Biochemist: The target is an anti-sigma factor antagonist from Micromonospora, possibly just one domain: MSIGPFTVAEGRGRLVVTGEIDIATSGELASVLADLLDGAPPAALELDFGGVRFLDSSGILVLLRAQGRAADRGCRLTVADVQPTVRRVLEITGVLELLGLGTSAEAADDAPPIR

The starting binder is a nanobody, numbered sequentially along its chain: EVQLLESGGGEVQPGGSLRLSCAASGFTLRSSDMSWYRQAPGKQREWVSVITPKGETKYAESVKGRFTISRDNAKNTLYLQMSSLRAEDTAVYYCAKGFIGKRLSIIKYWGQGTLVTVKP

In silico complex, binder last:
Amino acid sequence: MSIGPFTVAEGRGRLVVTGEIDIATSGELASVLADLLDGAPPAALELDFGGVRFLDSSGILVLLRAQGRAADRGCRLTVADVQPTVRRVLEITGVLELLGLGTSAEAADDAPPIR
Amino acid sequence: EVQLLESGGGEVQPGGSLRLSCAASGFTLRSSDMSWYRQAPGKQREWVSVITPKGETKYAESVKGRFTISRDNAKNTLYLQMSSLRAEDTAVYYCAKGFIGKRLSIIKYWGQGTLVTVKP
């Protein structure tokens, strides 16, 4: 069942994450994601990382485990709005595409002047 | 289904006061961390205040001493009493349900927001 503001629309959910994800905090993110994915997860779950200023290997592990768990439950988990430093970490570790952040064919709508 | 509905926004002069309300449904408000956030035009959404299930309250430095978060468990309603309002308090204020920690917050549910405008 879709819920109100969290899912806003049937089958979609969004979490807004703010702050720093490291060994001291990643367990909280893991717990929230596990609760959501073990319940009645939406068909698509987006993690808004616009406020995430730091992400290390412990946080990446949490995201990868959650992505696999989501897939097992028929839920497409993605990450959005990442800050440049966090994007670089995801890029270096090779997980951008897995989390829905790969290079998009729609990148042209950023309207580079010579395209 | 979880819903959060903010109200009480409006125009007020500097130094004035407003009380925002957030009616919660689909869950027992006392059992969750509840918070207020705000977003000024062109800026990122920022945390304002939190109240925990045990009733502990915390505030962003920019609002300490001027804002008070509270709740009425019988009405399942969260409040933000704002006093000594300043131009920089102009923003859309959001009620939120989710985890609020020192260095990490994860917000699952938001209201639609209520606009507070502080005008000279």
């Amino acid at each position: 069942m879709s819920i109100g503001p969290f899912t806003v629309a049937e089958g979609r959910g969004r979490l807004v994450v703010t702050g720093e994800i490291d060994i001291a905090t990643s367990g909280e993110l893991a717990s929230v994601l596990a609760d959501l994915l073990d319940g009645a997860p939406p068909a698509a779950l987006e993690l808004d990382f616009g406020g995430v200023r730091f992400l290390d290997s412990s946080g990446i592990l949490v995201l990868l485990r959650a992505q696999g768990r989501a897939a097992d439950r028929g839920c497409r988990l993605t990450v959005a709005d990442v800050q440049p430093t966090v994007r670089r970490v995801l890029e270096i570790t090779g997980v951008l595409e897995l989390l829905g952040l790969g290079t998009s064919a729609e990148a042209a709508d950023d309207a580079p002047p010579i395209r | 289904e979880v819903q959060l509905l903010e109200s009480g926004g409006g125009e007020v002069q500097p130094g004035g006061s407003l009380r925002l309300s957030c009616a919660a449904s689909g869950f027992t408000l006392r059992s969750s961390d509840m918070s207020w956030y705000r977003q000024a035009p062109g800026k990122q959404r920022e945390w304002v205040s939190v109240i925990t299930p045990k009733g502990e309250t915390k505030y962003a430095e920019s609002v300490k001493g001027r804002f008070t978060i509270s709740r009425d468990n019988a009405k399942n309603t969260l409040y933000l009493q704002m006093s000594s309002l300043r131009a920089e308090d102009t923003a859309v204020y959001y009620c939120a349900k989710g985890f609020i920690g020192k260095r990490l917050s994860i917000i699952k549910y938001w209201g639609q927001g209520t606009l507070v405008t502080v005008k000279p």

How does it sit?

Structural biologist: The structures and binding changes here are all a computational model's predictions, not observations. The binder's CDR3 runs along a target strand, with R103, S105 and I107 making backbone hydrogen bonds to target E20, T18 and V16, respectively. Binder I106 rests in a hydrophobic patch between strand and helix, and framework W110 lies against target V16.

Biochemist: What happens with the binder mutations F99H and L104I?

Structural biologist: F99 originally touches target E28, and L104 touches target T25. This variant comes out far ahead in the prediction and becomes the current lead. H99 hydrogen-bonds to target E28 and reaches V32, while I104 contacts target V17, T25 and E28. Histidine probably suits the carboxylate better, and isoleucine may fit more snugly, but their contributions cannot be separated.

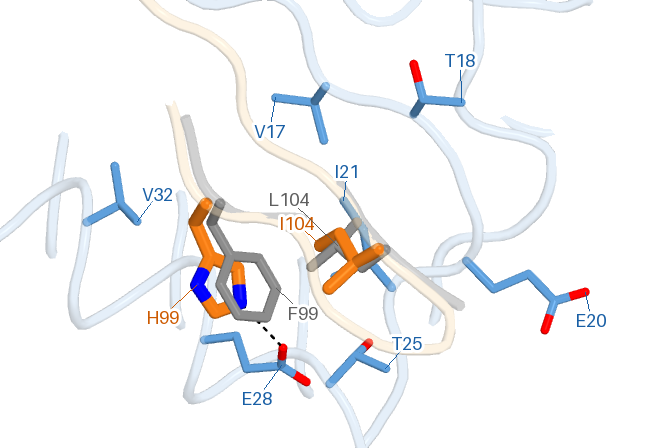
F99H and L104I with target V17, T18, E20, I21, T25, E28 and V32; old side chains are gray, new ones orange and target residues blue. In every panel, a dashed line is a polar contact in that particular model; the text counts only contacts that most of the models share.

Biochemist: With those carried forward, what about S105Y?

Structural biologist: S105 pairs with target T18 through its backbone. Predicted binding is essentially unchanged, so serine stays. Tyrosine keeps the hydrogen bond and leans against T18, but that extra contact apparently adds little.

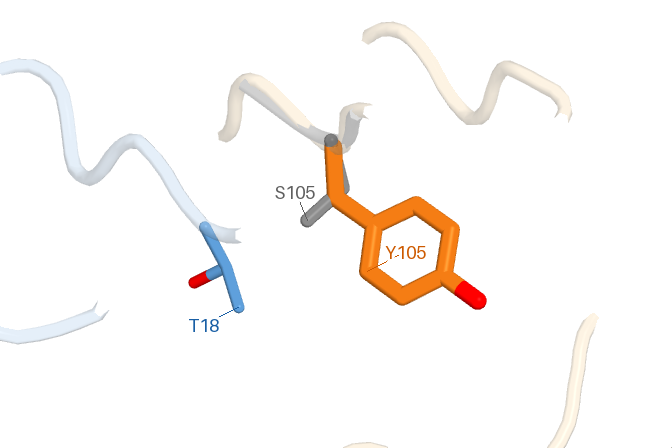
S105Y beside target T18.

Biochemist: And H99W together with I104H?

Structural biologist: H99 meets target E28 and V32, and I104 meets target V17, T25 and E28. The calculation strongly disfavors the pair and cannot place the binder reliably. Tryptophan may be too bulky, or histidine too polar beside V17; either could be responsible.

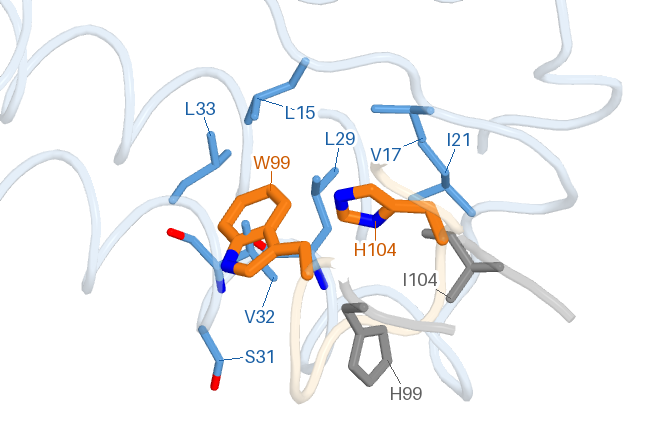
H99W and I104H laid onto the earlier pose, with target L15, V17, I21, L29, S31, V32 and L33.

Biochemist: What does Y109F do?

Structural biologist: Y109 lies against target F6. Predicted binding is weaker. Phenylalanine still touches F6, so the contacts do not explain why losing the hydroxyl matters.

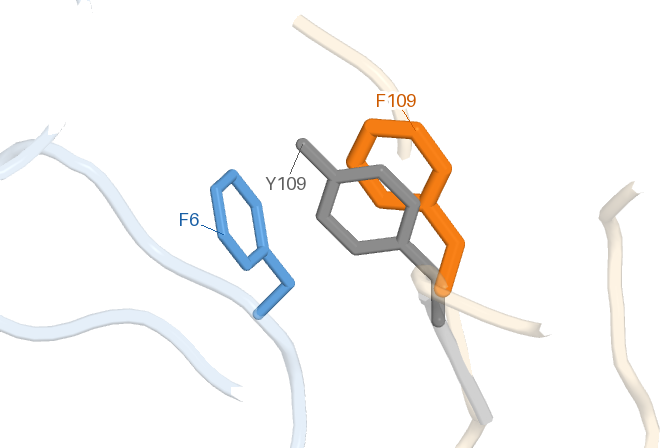
Y109F beside target F6.

Biochemist: How about K108A?

Structural biologist: K108 stretches across target F6, L15 and L36. The variant comes out behind in the prediction. Alanine only grazes target R14 and L15, suggesting that lysine's long hydrocarbon stem supplies useful packing in this design.

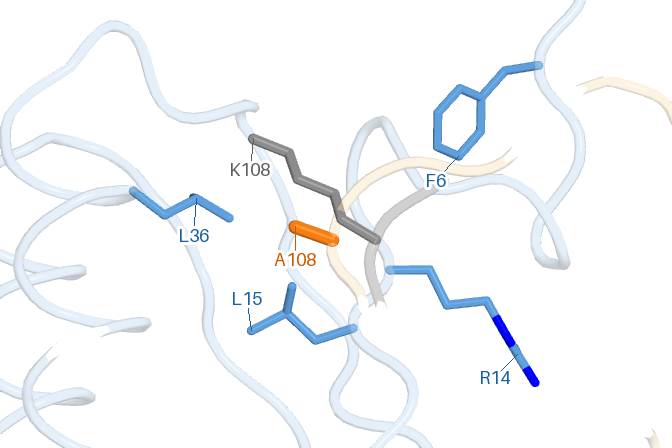
K108A with target F6, R14, L15 and L36.

Biochemist: And S105A?

Structural biologist: Serine's contact is its backbone hydrogen bond to target T18. The prediction is about level, and the current lead stays. Alanine makes the same bond, as expected for an interaction that needs no side-chain hydroxyl.

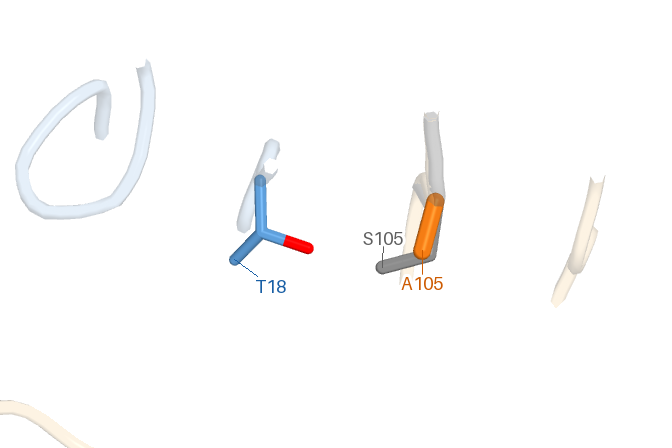
S105A beside target T18.

Biochemist: What happens with R103H?

Structural biologist: Besides its backbone bond, R103 forms salt bridges with target E20 and D22 and touches T25. Predicted binding is much weaker, with no dependable arrangement of the complex. Histidine is shorter and mostly neutral, so it probably cannot replace arginine against those acids.

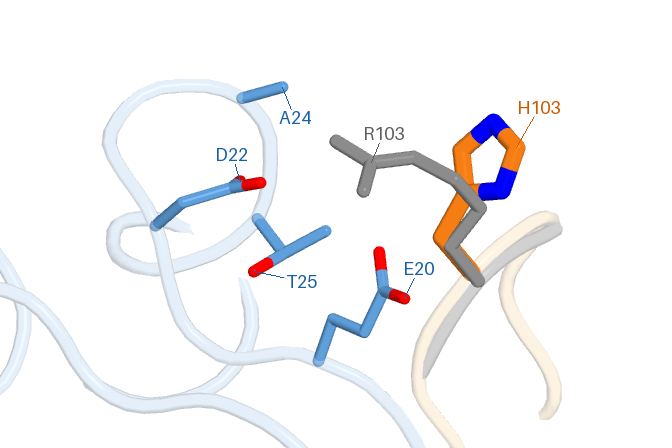
R103H with target E20, D22, A24 and T25.

Biochemist: What about I106W combined with Y109F?

Structural biologist: I106 nestles among target L15, V17, L29 and V32, while Y109 touches target F6. This variant falls far behind in the prediction, and its placement is uncertain. Y109F alone costs less, which suggests that tryptophan adds a problem, perhaps by crowding the patch.

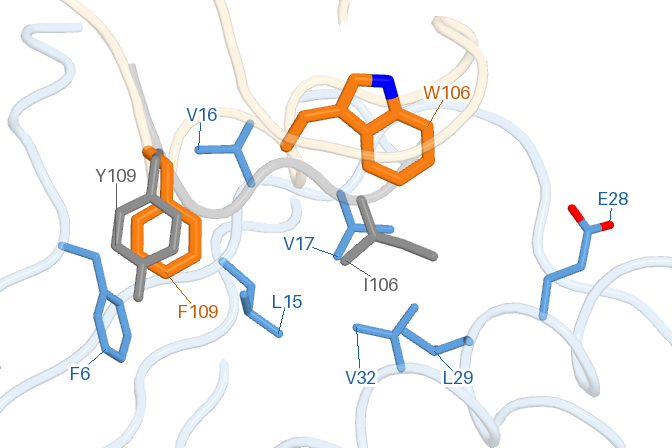
I106W and Y109F laid onto the earlier pose, with target F6, L15, V16, V17, E28, L29 and V32.

Biochemist: And I106Y on its own?

Structural biologist: It replaces the same isoleucine between the target's strand and helix. The calculation heavily disfavors it and settles on no trustworthy binding geometry. A broad ring with a polar tip probably fits poorly among those aliphatic side chains.

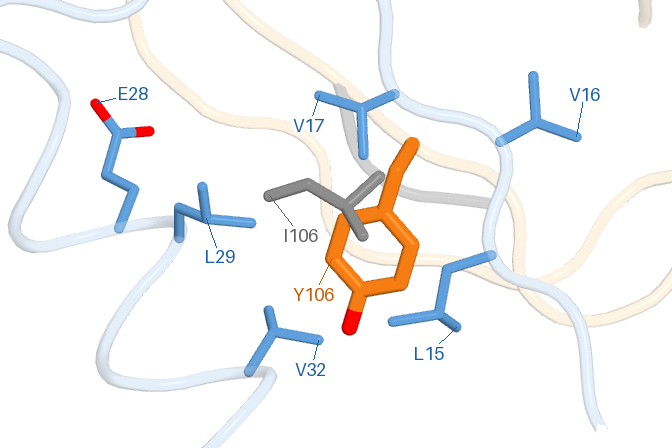
I106Y laid onto the earlier pose, with target L15, V16, V17, E28, L29 and V32.

Biochemist: How does R103I with I106S fare?

Structural biologist: R103 engages the target's acidic E20 and D22, and I106 its hydrophobic patch. Predicted binding is far weaker, and no new contacts can be trusted. The pair removes both a positive charge and nonpolar surface, and either loss could account for the result.

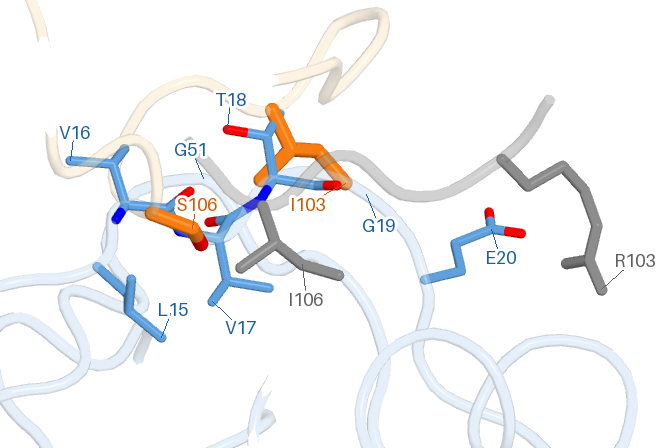
R103I and I106S laid onto the earlier pose, with target L15, V16, V17, T18, G19, E20 and G51.

Biochemist: What about K108Y?

Structural biologist: Lysine contacts target F6, L15 and L36. Tyrosine comes out far behind in the prediction. It keeps L15 and L36 but trades F6 for target V32, while binder H99 loses its own contact with V32. The ring may be disturbing its neighbor's packing.

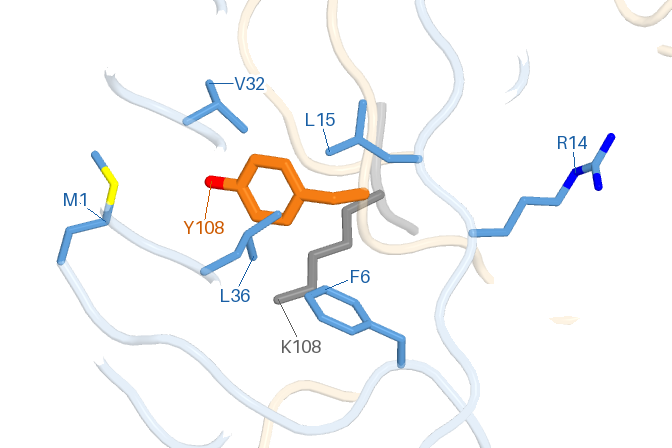
K108Y with target M1, F6, R14, L15, V32 and L36.

Biochemist: And S105A together with K108A?

Structural biologist: S105 bonds to target T18, and K108 spans target F6, L15 and L36. The calculation shows no clear preference, so the current lead stands. A105 retains the backbone bond, while A108 merely brushes target F6, R14 and L15. The contacts do not explain why K108A is disfavored alone yet tolerated here, so lysine's packing cannot be called essential.

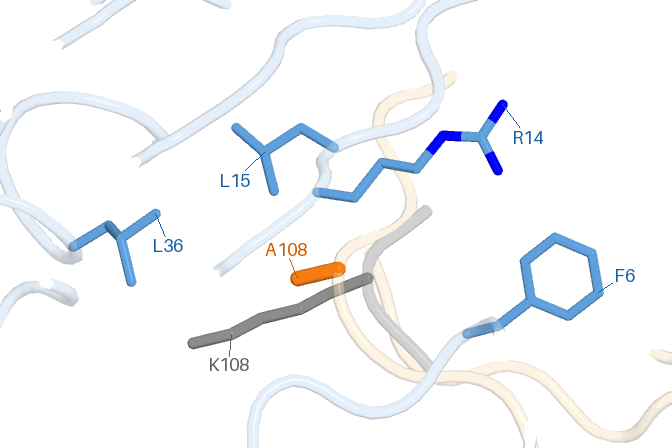
K108A with target F6, R14, L15 and L36.

Biochemist: What does G101A do?

Structural biologist: G101 has only a glancing contact with target E28. Predicted binding is much weaker, and the binder has no well-defined position. Glycine may permit a loop shape that alanine strains, though the contacts alone give no answer.

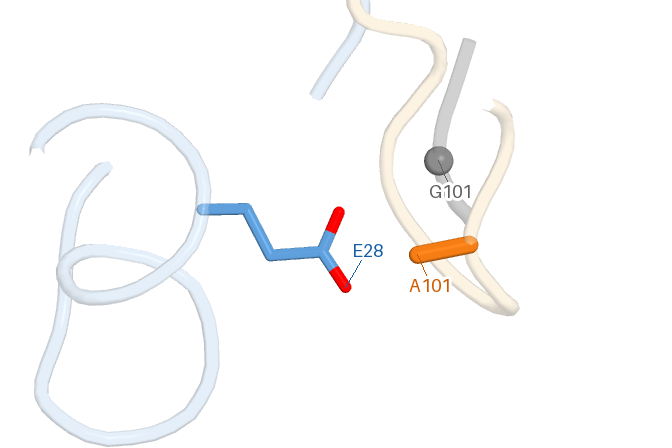
G101A near target E28.

Biochemist: How about K108R?

Structural biologist: Again the lysine starts against target F6, L15 and L36. Predicted binding is stronger, and this becomes the current lead. Arginine keeps L15 and L36, while neither it nor binder Y109 now holds steady contact with F6. A long, flexible, positive side chain seems to suit the site, but the contacts do not explain the gain.

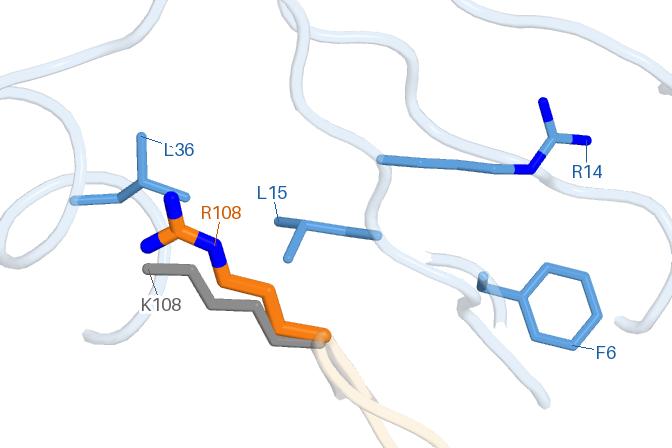
K108R with target F6, R14, L15 and L36.

Biochemist: With R108 in place, what about H99Y?

Structural biologist: H99 hydrogen-bonds to target E28 and touches V32. The mutation is disfavored by the calculation. Tyrosine still rests against E28 but loses the hydrogen bond and the V32 contact, and binder I104 loses touch with E28. Histidine's smaller ring probably places its donor better for that carboxylate.

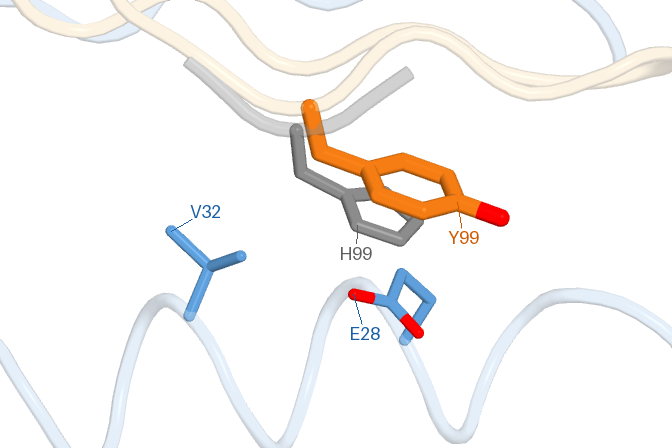
H99Y with target E28 and V32.

Biochemist: And I106M?

Structural biologist: I106 sits among target L15, V17, L29 and V32. Methionine lands far behind in the prediction, without a reliable docking arrangement. Since it is also nonpolar and similar in size, the patch seems to need isoleucine's compact, branched shape as well as its hydrophobicity.

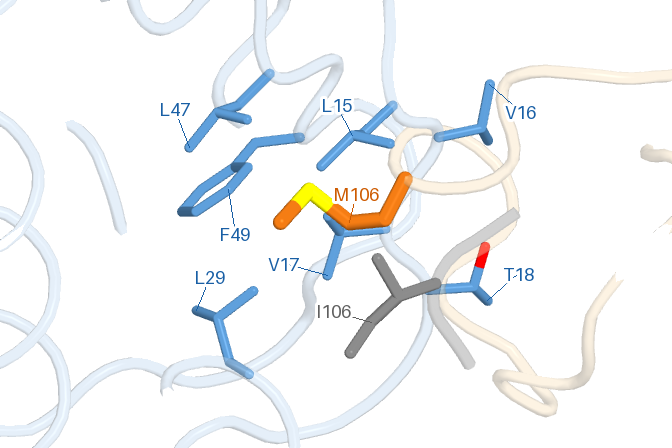
I106M laid onto the earlier pose, with target L15, V16, V17, T18, L29, L47 and F49.

Biochemist: What happens with R103Y?

Structural biologist: Arginine pairs with target E20 and D22 and lies along T25. The calculation strongly disfavors tyrosine and leaves the interface unresolved. A hydroxyl can donate a hydrogen bond but cannot form a salt bridge, so lost charge is a plausible cause, as with histidine and isoleucine here.

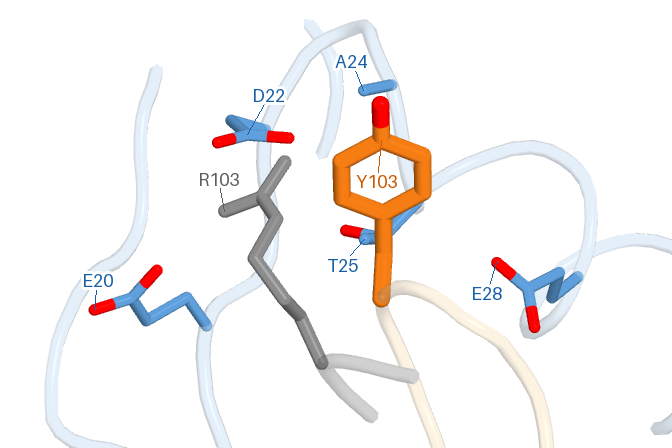
R103Y laid onto the earlier pose, with target E20, D22, A24, T25 and E28.

Biochemist: What about R30S?

Structural biologist: R30 is in the binder's CDR1 and has no persistent contact with the target. The variant comes out ahead in the prediction and becomes the current lead. Serine makes no lasting contact either, so the effect may be indirect; the interface does not explain it.

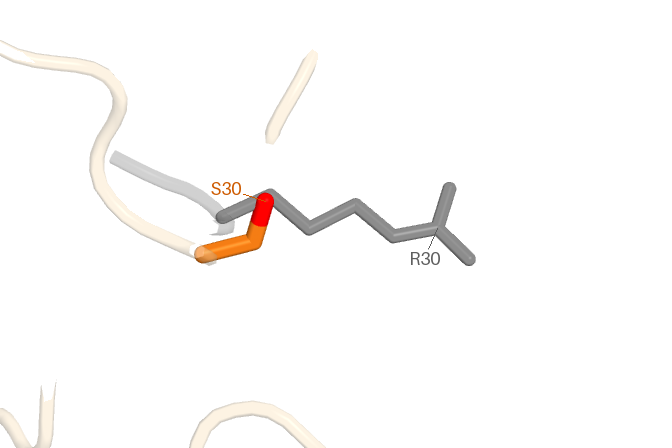
R30S, with no target residue close enough to draw.

Biochemist: With S30 carried forward, how does Y109W fare?

Structural biologist: In the current lead, Y109 has no stable partner on the target. Predicted binding is much weaker, so tyrosine stays. Tryptophan finds no stable partner either. Its bulk might disturb CDR3, but the contacts do not reveal a cause.

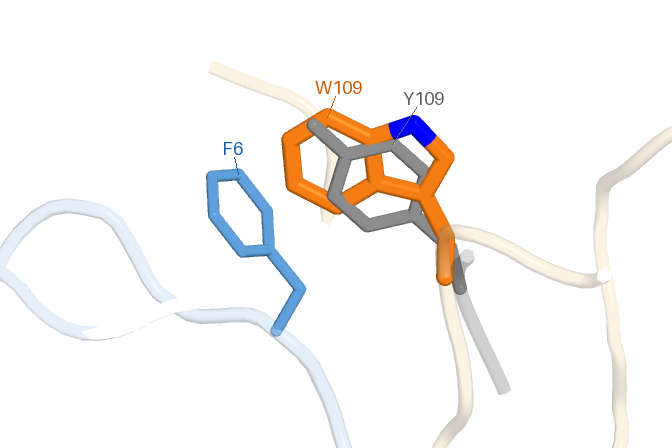
Y109W with target F6.

Biochemist: Which design is best overall?

Structural biologist: The one carrying R30S, F99H, L104I and K108R, which comes out far ahead of the start in the prediction and has a confidently modelled interface: EVQLLESGGGEVQPGGSLRLSCAASGFTLSSSDMSWYRQAPGKQREWVSVITPKGETKYAESVKGRFTISRDNAKNTLYLQMSSLRAEDTAVYYCAKGHIGKRISIIRYWGQGTLVTVKP

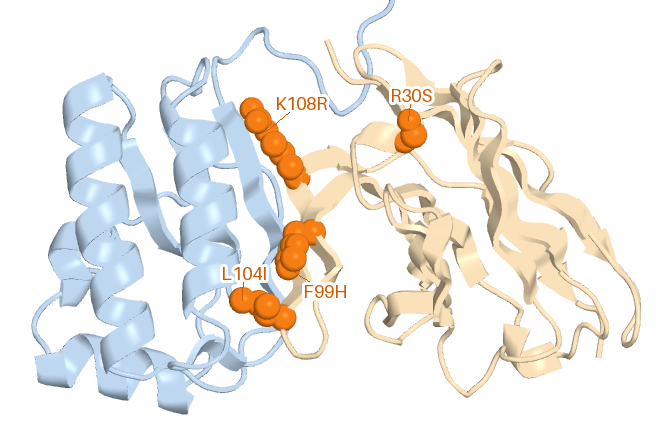
The final complex, with the target pale blue, the binder pale orange and side chains that differ from the start as orange spheres.

Biochemist: So what does this target want from a binder?

Structural biologist: The predictions favor a CDR3 whose backbone pairs with target V16, T18 and E20, with framework W110 alongside. On that scaffold they favor positive R103 against target E20 and D22, branched I106 in the patch of target L15, V17, L29 and V32, and a compact hydrogen-bond donor, H99, at target E28. Nonpolar I104 accompanies these, though its separate value is unknown. At binder 108, arginine does best of those tried, lying over target L15 and L36, while binder 105 accepts serine, alanine or tyrosine.

They disfavor removing the charge at binder 103, putting aromatics or methionine at 106, and putting tyrosine at 99 or 108. They also favor keeping binder G101 and Y109 and choosing S30, so a residue with little target contact should not be assumed free to change.